# Nanobody design against a bacterial DUF3850 domain-containing protein

A methionine at the very start of the target chain is the most distinctive residue of this site, which otherwise consists mostly of strands and loops. The target is a bacterial DUF3850 domain-containing protein, possibly one domain of it, and the binder is a 125-residue nanobody.

Target sequence: MLHELKTWPKHFADVRAGIKTAELRLNDRNYQPGDVLVLREYDPEAAEYTGEVETRTITHVLEGEAWLQPGVVMLSMSGGERDASRT

Starting nanobody: QVQLVESGGGSVQAGGSLRLSCAASGSTSNIYMMGWFRQAPGKEREGVAALNVDIGRAYYADSVKGRFTVSLDNAKNTVYLQMNSLKPEDTALYYCAAFERLGGTYRKKGRSIYWGQGTQVTVSA

The two are predicted to dock like this:
Amino acid sequence: MLHELKTWPKHFADVRAGIKTAELRLNDRNYQPGDVLVLREYDPEAAEYTGEVETRTITHVLEGEAWLQPGVVMLSMSGGERDASRT
Amino acid sequence: QVQLVESGGGSVQAGGSLRLSCAASGSTSNIYMMGWFRQAPGKEREGVAALNVDIGRAYYADSVKGRFTVSLDNAKNTVYLQMNSLKPEDTALYYCAAFERLGGTYRKKGRSIYWGQGTQVTVSA
């Protein structure tokens, strides 16, 4: 399944740099491992999308933890990393 | 460096079909996801369909599921979007996109997404 997510500029930059590898979201979309996240950069000051996009694949869904607000999940995500190709 | 060239756009009446093509060239070995986005006048660009090129799995937006099919010809590095049962609300500029893998030690600053120039699809009532 393909899920579009609004992402604020600071967090978007961290995702693009490969530093931010997880998202916390209300599970209103029944996120599943293997689904695709389309992260769209949204500028709250301009109240508009910037046009920048990143994709990630969900690798793990953490849910039901006592310290998460009800209905919130942590989505672990990857950008297609594989074992280092030595070629 | 990856170049994407879209083709297959045009005008069609509602209920009709079109097939878009996106030929990828250049250093494509680091691409893990290819897909289609669209932007209608006055609306935000939205994802339409994507394909994980490693495993061949396709993903769709809800608005097109069951009507659109994305596929890949590995030999030609070409992604297709078959659009059936077209509706006026499908009218948009359609873009092909290719996404680079996150790579640890060889990841460079800059571009992680390549975009085509877009191909217009117009669906008349």

Every structure and binding change here is a computer prediction, not a measurement. Numbering runs sequentially along each chain rather than by an antibody scheme. Replacements are always in the nanobody, and each design is compared with the working design, the best so far.

## Tyr59→Glu

Tyr59→Glu in CDR2 — predicted call: far better. The starting design cannot be placed reliably on the target. With Glu59 it can, and this side chain hydrogen-bonds to the backbone of target Met1 while resting against Met1, Asp35 and Val36. The bond plausibly anchors CDR2 despite the nearby negative charge of Asp35. This becomes the working design.

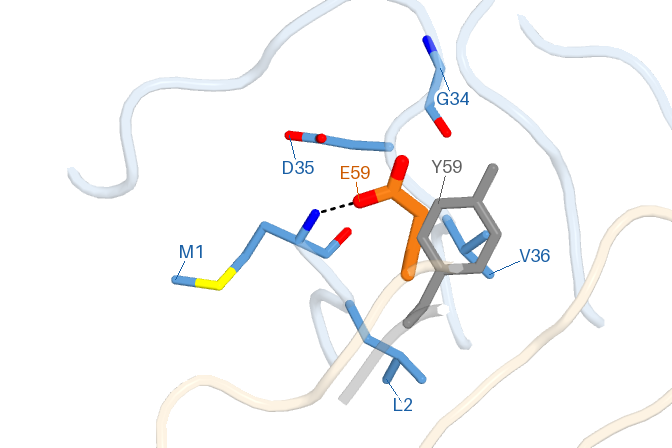
Tyr59→Glu, with the old side chain in gray, the new one in orange, and target Met1, Leu2, Gly34, Asp35 and Val36 in blue. Dashes in these pictures mark polar contacts in a single prediction; some don't hold up in repeat predictions, and the text doesn't count them.

## Leu102→Val

Taken on its own, Leu102→Val in CDR3 appears to strongly disfavor predicted binding. Leu102 lies against target Arg56, Gly79 and Glu81 and shares a backbone hydrogen bond with Gly79. With the shorter valine no reliable complex emerges, so this version of the interface may need leucine's reach. Leucine stays.

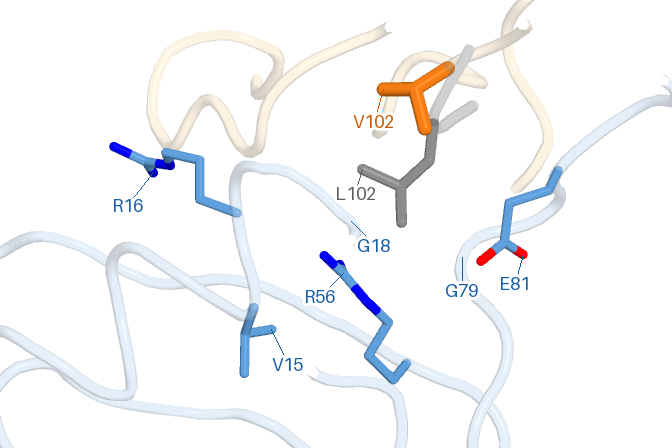
Leu102→Val laid onto the earlier design's pose, near target Arg16, Gly18, Arg56, Gly79 and Glu81.

## Glu100→Leu

Glu100→Leu in CDR3 is evaluated for predicted binding, and the call is strongly unfavorable. Glu100 only grazes target Gly79, yet the leucine design has no dependable placement. So slight a contact does not explain the loss. Glutamate is retained.

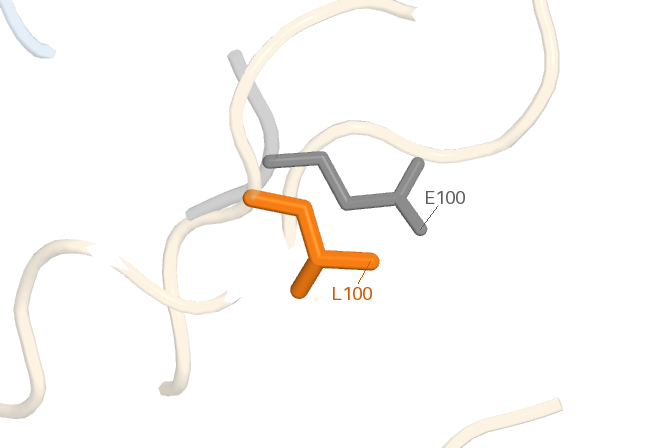
Glu100→Leu, with no target residue close enough to be drawn.

## Asn30→Asp, Ile31→Val, Lys108→Arg and Ile113→Asn

These four replacements — predicted call: better. In CDR3, Ile113 rests on target Val53, whereas Asn113 hydrogen-bonds to its backbone, a good use of an amide beside a strand. Arg108, previously a lysine without steady contact, comes near the like-charged target Arg82. In CDR1, Asp30 newly brushes Arg82, and position 31 still makes no lasting contact. Nanobody Asn52 loses its hydrogen bond to target Thr57. The gain cannot be assigned to any one replacement, and all four enter the working design.

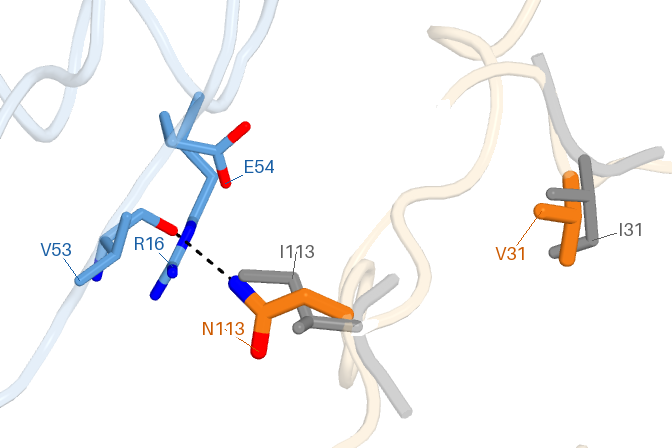
Ile113→Asn and Ile31→Val, with target Arg16, Val53 and Glu54.

## Phe99→Met, Leu102→Trp, Gly103→Pro and Tyr106→Phe

Taken together, these CDR3 replacements appear to strongly disfavor modelled binding. In the working design, Phe99 covers target Val53 and Thr55, Leu102 sits against Gly18, Arg56 and Gly79, Gly103 skims Arg82, and Tyr106 meets Gly18 and Ile19. The new design finds no trustworthy pose. Tryptophan's bulk or proline's rigidity could disturb the loop, but the causes cannot be separated. None is kept.

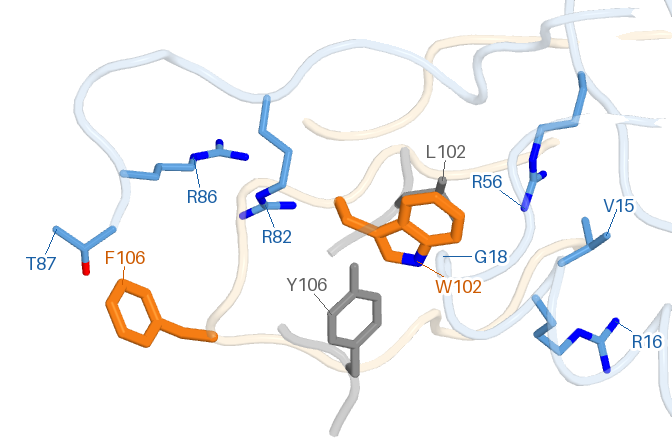
Leu102→Trp and Tyr106→Phe laid onto the earlier design's pose, near target Arg16, Gly18, Arg56 and Arg82.

## Glu59→Tyr, Leu102→Arg, Arg108→Ser and Asn113→Ala

For this set, the computed call on binding is unfavorable. Tyr59 trades the hydrogen bond to target Met1 for one to the Gly34 backbone. Arg102 keeps the backbone bond with Gly79 and bonds to the Arg16 backbone, but loses leucine's link to Arg82. Ser108 removes a positive charge near Arg82 and just reaches Ala17, while Ala113 cannot hydrogen-bond to Val53 through its side chain. The lost bonds may outweigh the new ones, and the set is dropped.

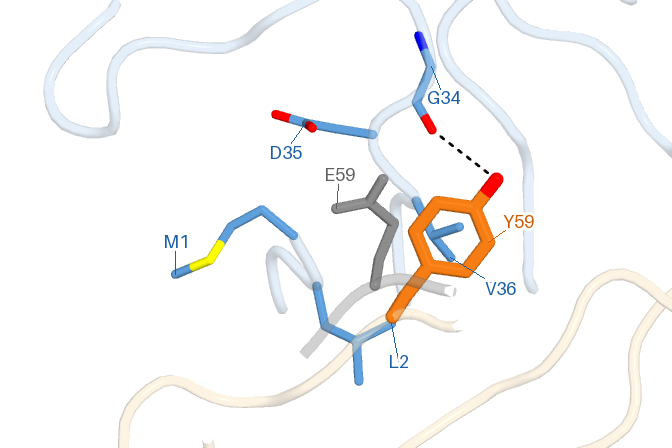
Glu59→Tyr beside target Met1, Leu2, Gly34, Asp35 and Val36.

## Arg101→Ser

Arg101→Ser in CDR3 — predicted call: worse. Arg101 makes only glancing contact with target Gly79 and Glu81, while Ser101 settles against Arg82. The contacts offer no clear reason for the decline. Arginine remains.

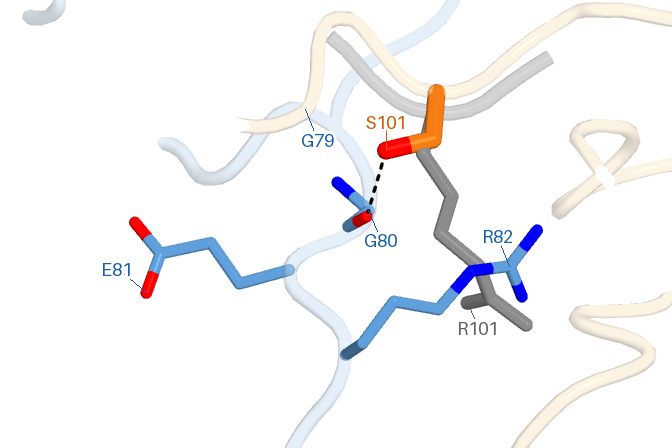
Arg101→Ser beside target Gly79, Gly80, Glu81 and Arg82.

## Tyr106→Pro

Taken on its own, Tyr106→Pro in CDR3 appears to be about binding-neutral in the model. Tyrosine leans on target Gly18 and Ile19, and proline makes no steady contact, which suggests that this patch contributes little. The working design keeps tyrosine.

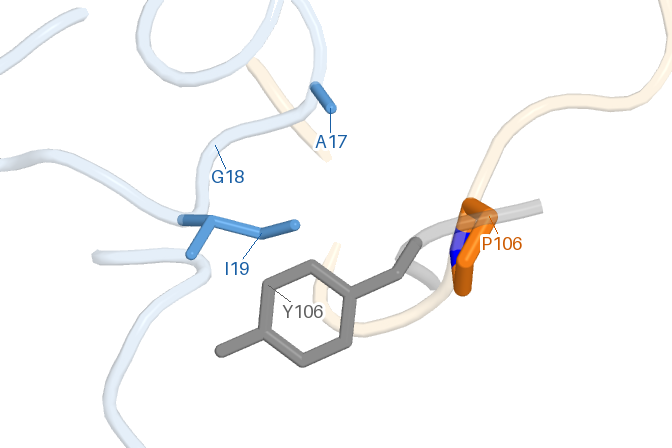
Tyr106→Pro near target Ala17, Gly18 and Ile19.

## Tyr32→Leu

Tyr32→Leu in CDR1 is assessed for predicted binding, and the call is unfavorable. Tyr32 hydrogen-bonds to both the backbone and side chain of target Thr55 and lies over Gly79 and Gly80. Leucine, with no ring or hydroxyl, keeps only the Gly79 contact, and nanobody Leu102 also leaves target Arg56. Nanobody Arg107 gains a salt bridge to target Glu54, though close to the like-charged Arg56, and nanobody Ser112 bonds to target Arg16. These gains apparently fall short, and tyrosine stays.

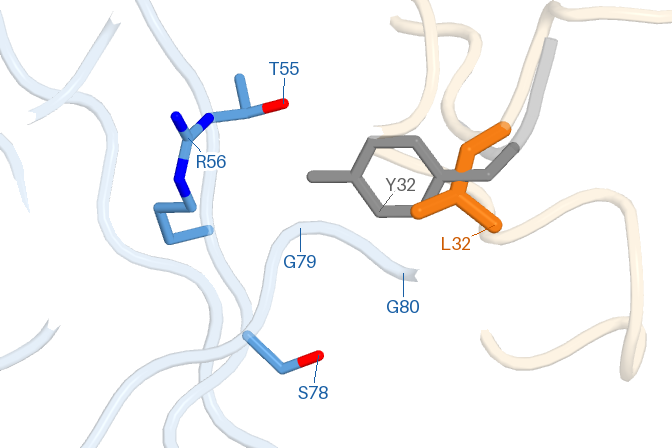
Tyr32→Leu among target Thr55, Arg56, Ser78, Gly79 and Gly80.

## Leu102→Val

Leu102→Val, now on the background carrying Asp30, Val31, Arg108 and Asn113 — predicted call: better. Valine keeps the backbone bond with target Gly79 and nestles against Gly79 and Glu81, giving up leucine's contacts with Gly18, Arg56 and Arg82. Nanobody Ser112 gains a hydrogen bond to target Arg16.

The same replacement fared far worse earlier, so valine is not simply the better residue here. The four intervening changes may let the loop seat a smaller side chain. Val102 joins the working design.

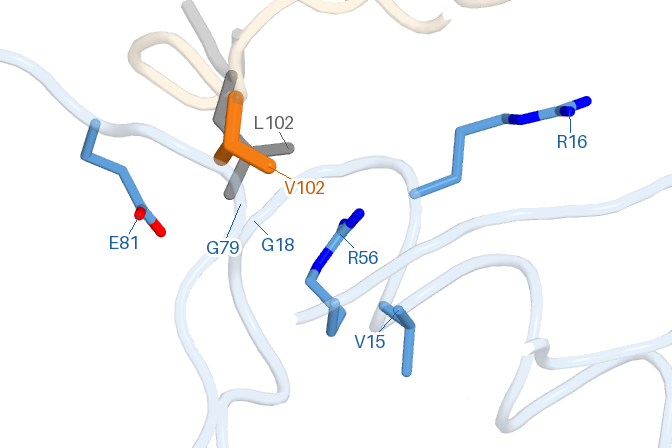
Leu102→Val with target Arg16, Gly18, Arg56, Gly79 and Glu81.

## Tyr32→Asp, Met33→Leu, Val102→Arg and Arg108→Thr

As a group, these replacements appear to strongly disfavor computed binding. They alter the side chains facing target Thr55 (position 32), Val36 (position 33), and Gly79 and Glu81 (position 102), while Arg108 has no steady contact to lose. No credible complex results. Losing Tyr32 is a plausible contributor, though it is not isolated here. The group is discarded.

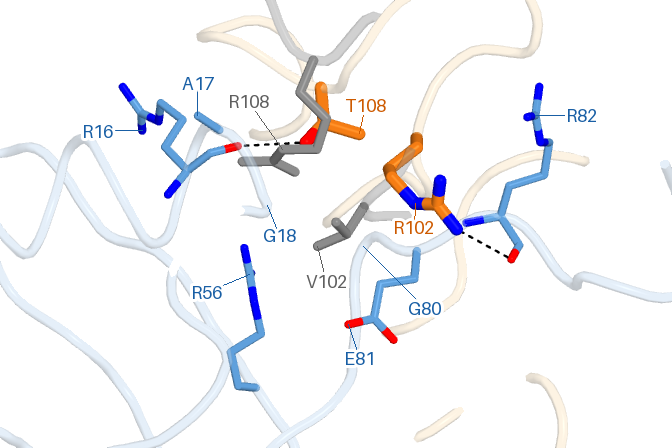
Val102→Arg and Arg108→Thr near target Arg16, Gly18, Arg56, Glu81 and Arg82.

## Arg101→Tyr

Arg101→Tyr is evaluated for modelled binding, and the call is unfavorable. Arg101 now hydrogen-bonds to the backbone of target Gly80. Tyrosine still touches Gly80 and Arg82 and avoids the charge repulsion with Arg82, but loses that bond.

Elsewhere, nanobody Ser112 loses its bonds to target Arg16 and Glu54, Val102 shifts from target Glu81 to Arg56, and Phe99 picks up target Glu54. Since serine also does worse at position 101, arginine may help hold CDR3 in place. It is retained.

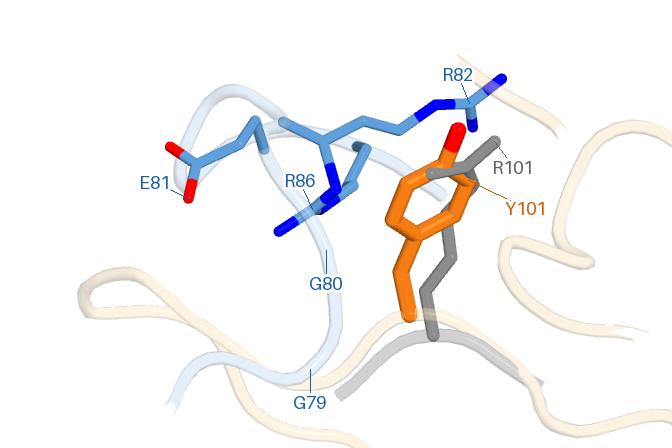
Arg101→Tyr with target Gly79, Gly80, Glu81, Arg82 and Arg86.

## Ser112→Tyr

Ser112→Tyr in CDR3 — predicted call: far worse. Serine's small hydroxyl side chain hydrogen-bonds to target Arg16 and Glu54. The tyrosine design cannot be positioned with confidence, perhaps because a ring leaves no way to put the hydroxyl in the same spot. Serine stays.

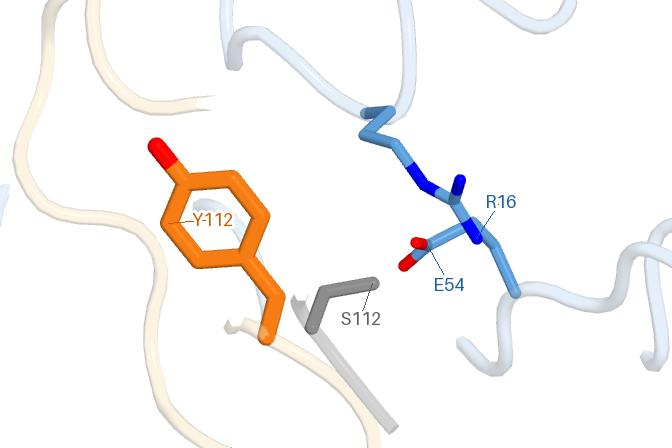
Ser112→Tyr beside target Arg16 and Glu54.

## Tyr32→Gln

Taken on its own, Tyr32→Gln appears to strongly disfavor predicted binding. Glutamine can form hydrogen bonds, yet like leucine it misses target Thr55 and keeps only Gly79. Nanobody Arg101 loses its bond to target Gly80, Glu59 no longer rests against target Met1, and Val102 exchanges target Glu81 for Gly18. Neither polarity nor hydrophobicity alone seems to replace a flat ring tipped with a hydroxyl. Tyrosine is kept.

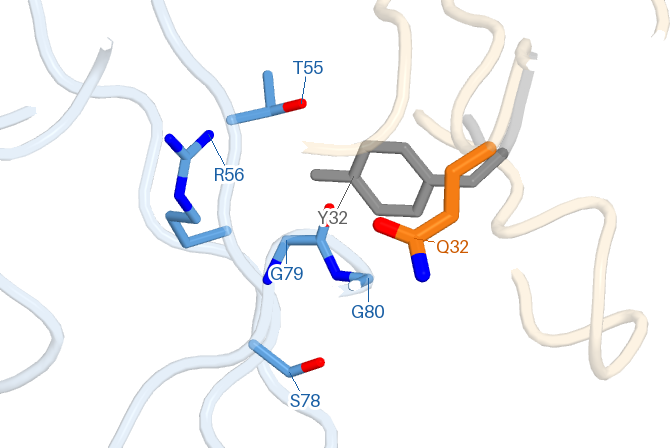
Tyr32→Gln among target Thr55, Arg56, Ser78, Gly79 and Gly80.

## Phe99→Asn

For Phe99→Asn, the computed call on binding is strongly unfavorable. The ring's cover over target Val53 and Thr55 gives way to a hydrogen bond with Thr55. Nanobody Asn113 swaps its bond to the target Val53 backbone for one to Arg16, Val102 leaves target Glu81, and Arg101 is no longer near target Arg82. The methyl groups of Val53 and Thr55 probably suit a broad nonpolar partner better than a small amide. Phenylalanine remains.

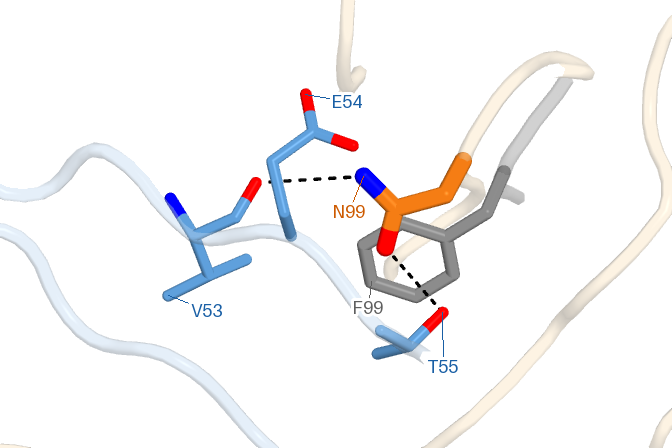
Phe99→Asn with target Val53, Glu54 and Thr55.

## Glu59→Tyr

Glu59→Tyr — predicted call: worse. Tyrosine lies against target Leu2 and Val36 and removes the like-charge pairing with Asp35, but gives up the hydrogen bond to Met1. Nanobody Arg57 also loses target Gly34, and Arg107 approaches the like-charged target Arg16. This agrees with the first design in suggesting that the Met1 bond is worth the repulsion. Glutamate stays.

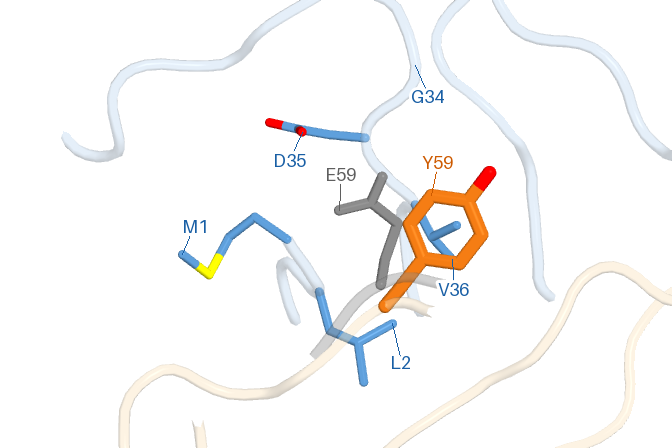
Glu59→Tyr with target Met1, Leu2, Gly34, Asp35 and Val36.

## The resulting design

The best design overall carries Asn30→Asp, Ile31→Val, Tyr59→Glu, Leu102→Val, Lys108→Arg and Ile113→Asn. Its predicted binding is far better than that of the start, and its modelled interface is moderately confident.

Final nanobody: QVQLVESGGGSVQAGGSLRLSCAASGSTSDVYMMGWFRQAPGKEREGVAALNVDIGRAEYADSVKGRFTVSLDNAKNTVYLQMNSLKPEDTALYYCAAFERVGGTYRRKGRSNYWGQGTQVTVSA

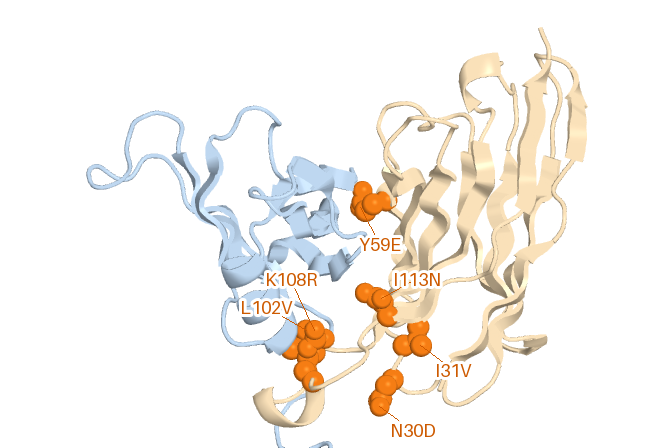
The whole final complex, with the target in pale blue, the nanobody in pale orange, and side chains that differ from the start as orange spheres.

## What this target wants from a binder

The predictions favor a binder that hydrogen-bonds to exposed target backbone and covers the nonpolar surface beside it. On the nanobody, that means glutamate at 59 for target Met1, tyrosine at 32 for Thr55 and the Gly79–Gly80 loop, and a large nonpolar ring at 99 over Val53 and Thr55. Arginine is favored at 101 beside target Gly80, and a small serine at 112 for Arg16 and Glu54. Position 102 pairs its backbone with target Gly79 and prefers valine or leucine depending on the background. Asn113 bonds to the target Val53 backbone, though its benefit is never isolated.

The nanobody framework also contributes in the model, although no design varies it. Phe37 and Trp115 meet target Val53, Glu44 forms a salt bridge with Arg40, and Tyr60 pairs with the Leu2 backbone.

The predictions argue against removing the ring at 32 or 99, adding bulk at 112, or placing leucine at 100, even though that position has little contact. They also caution against giving up a backbone hydrogen bond merely to relieve a nearby like charge.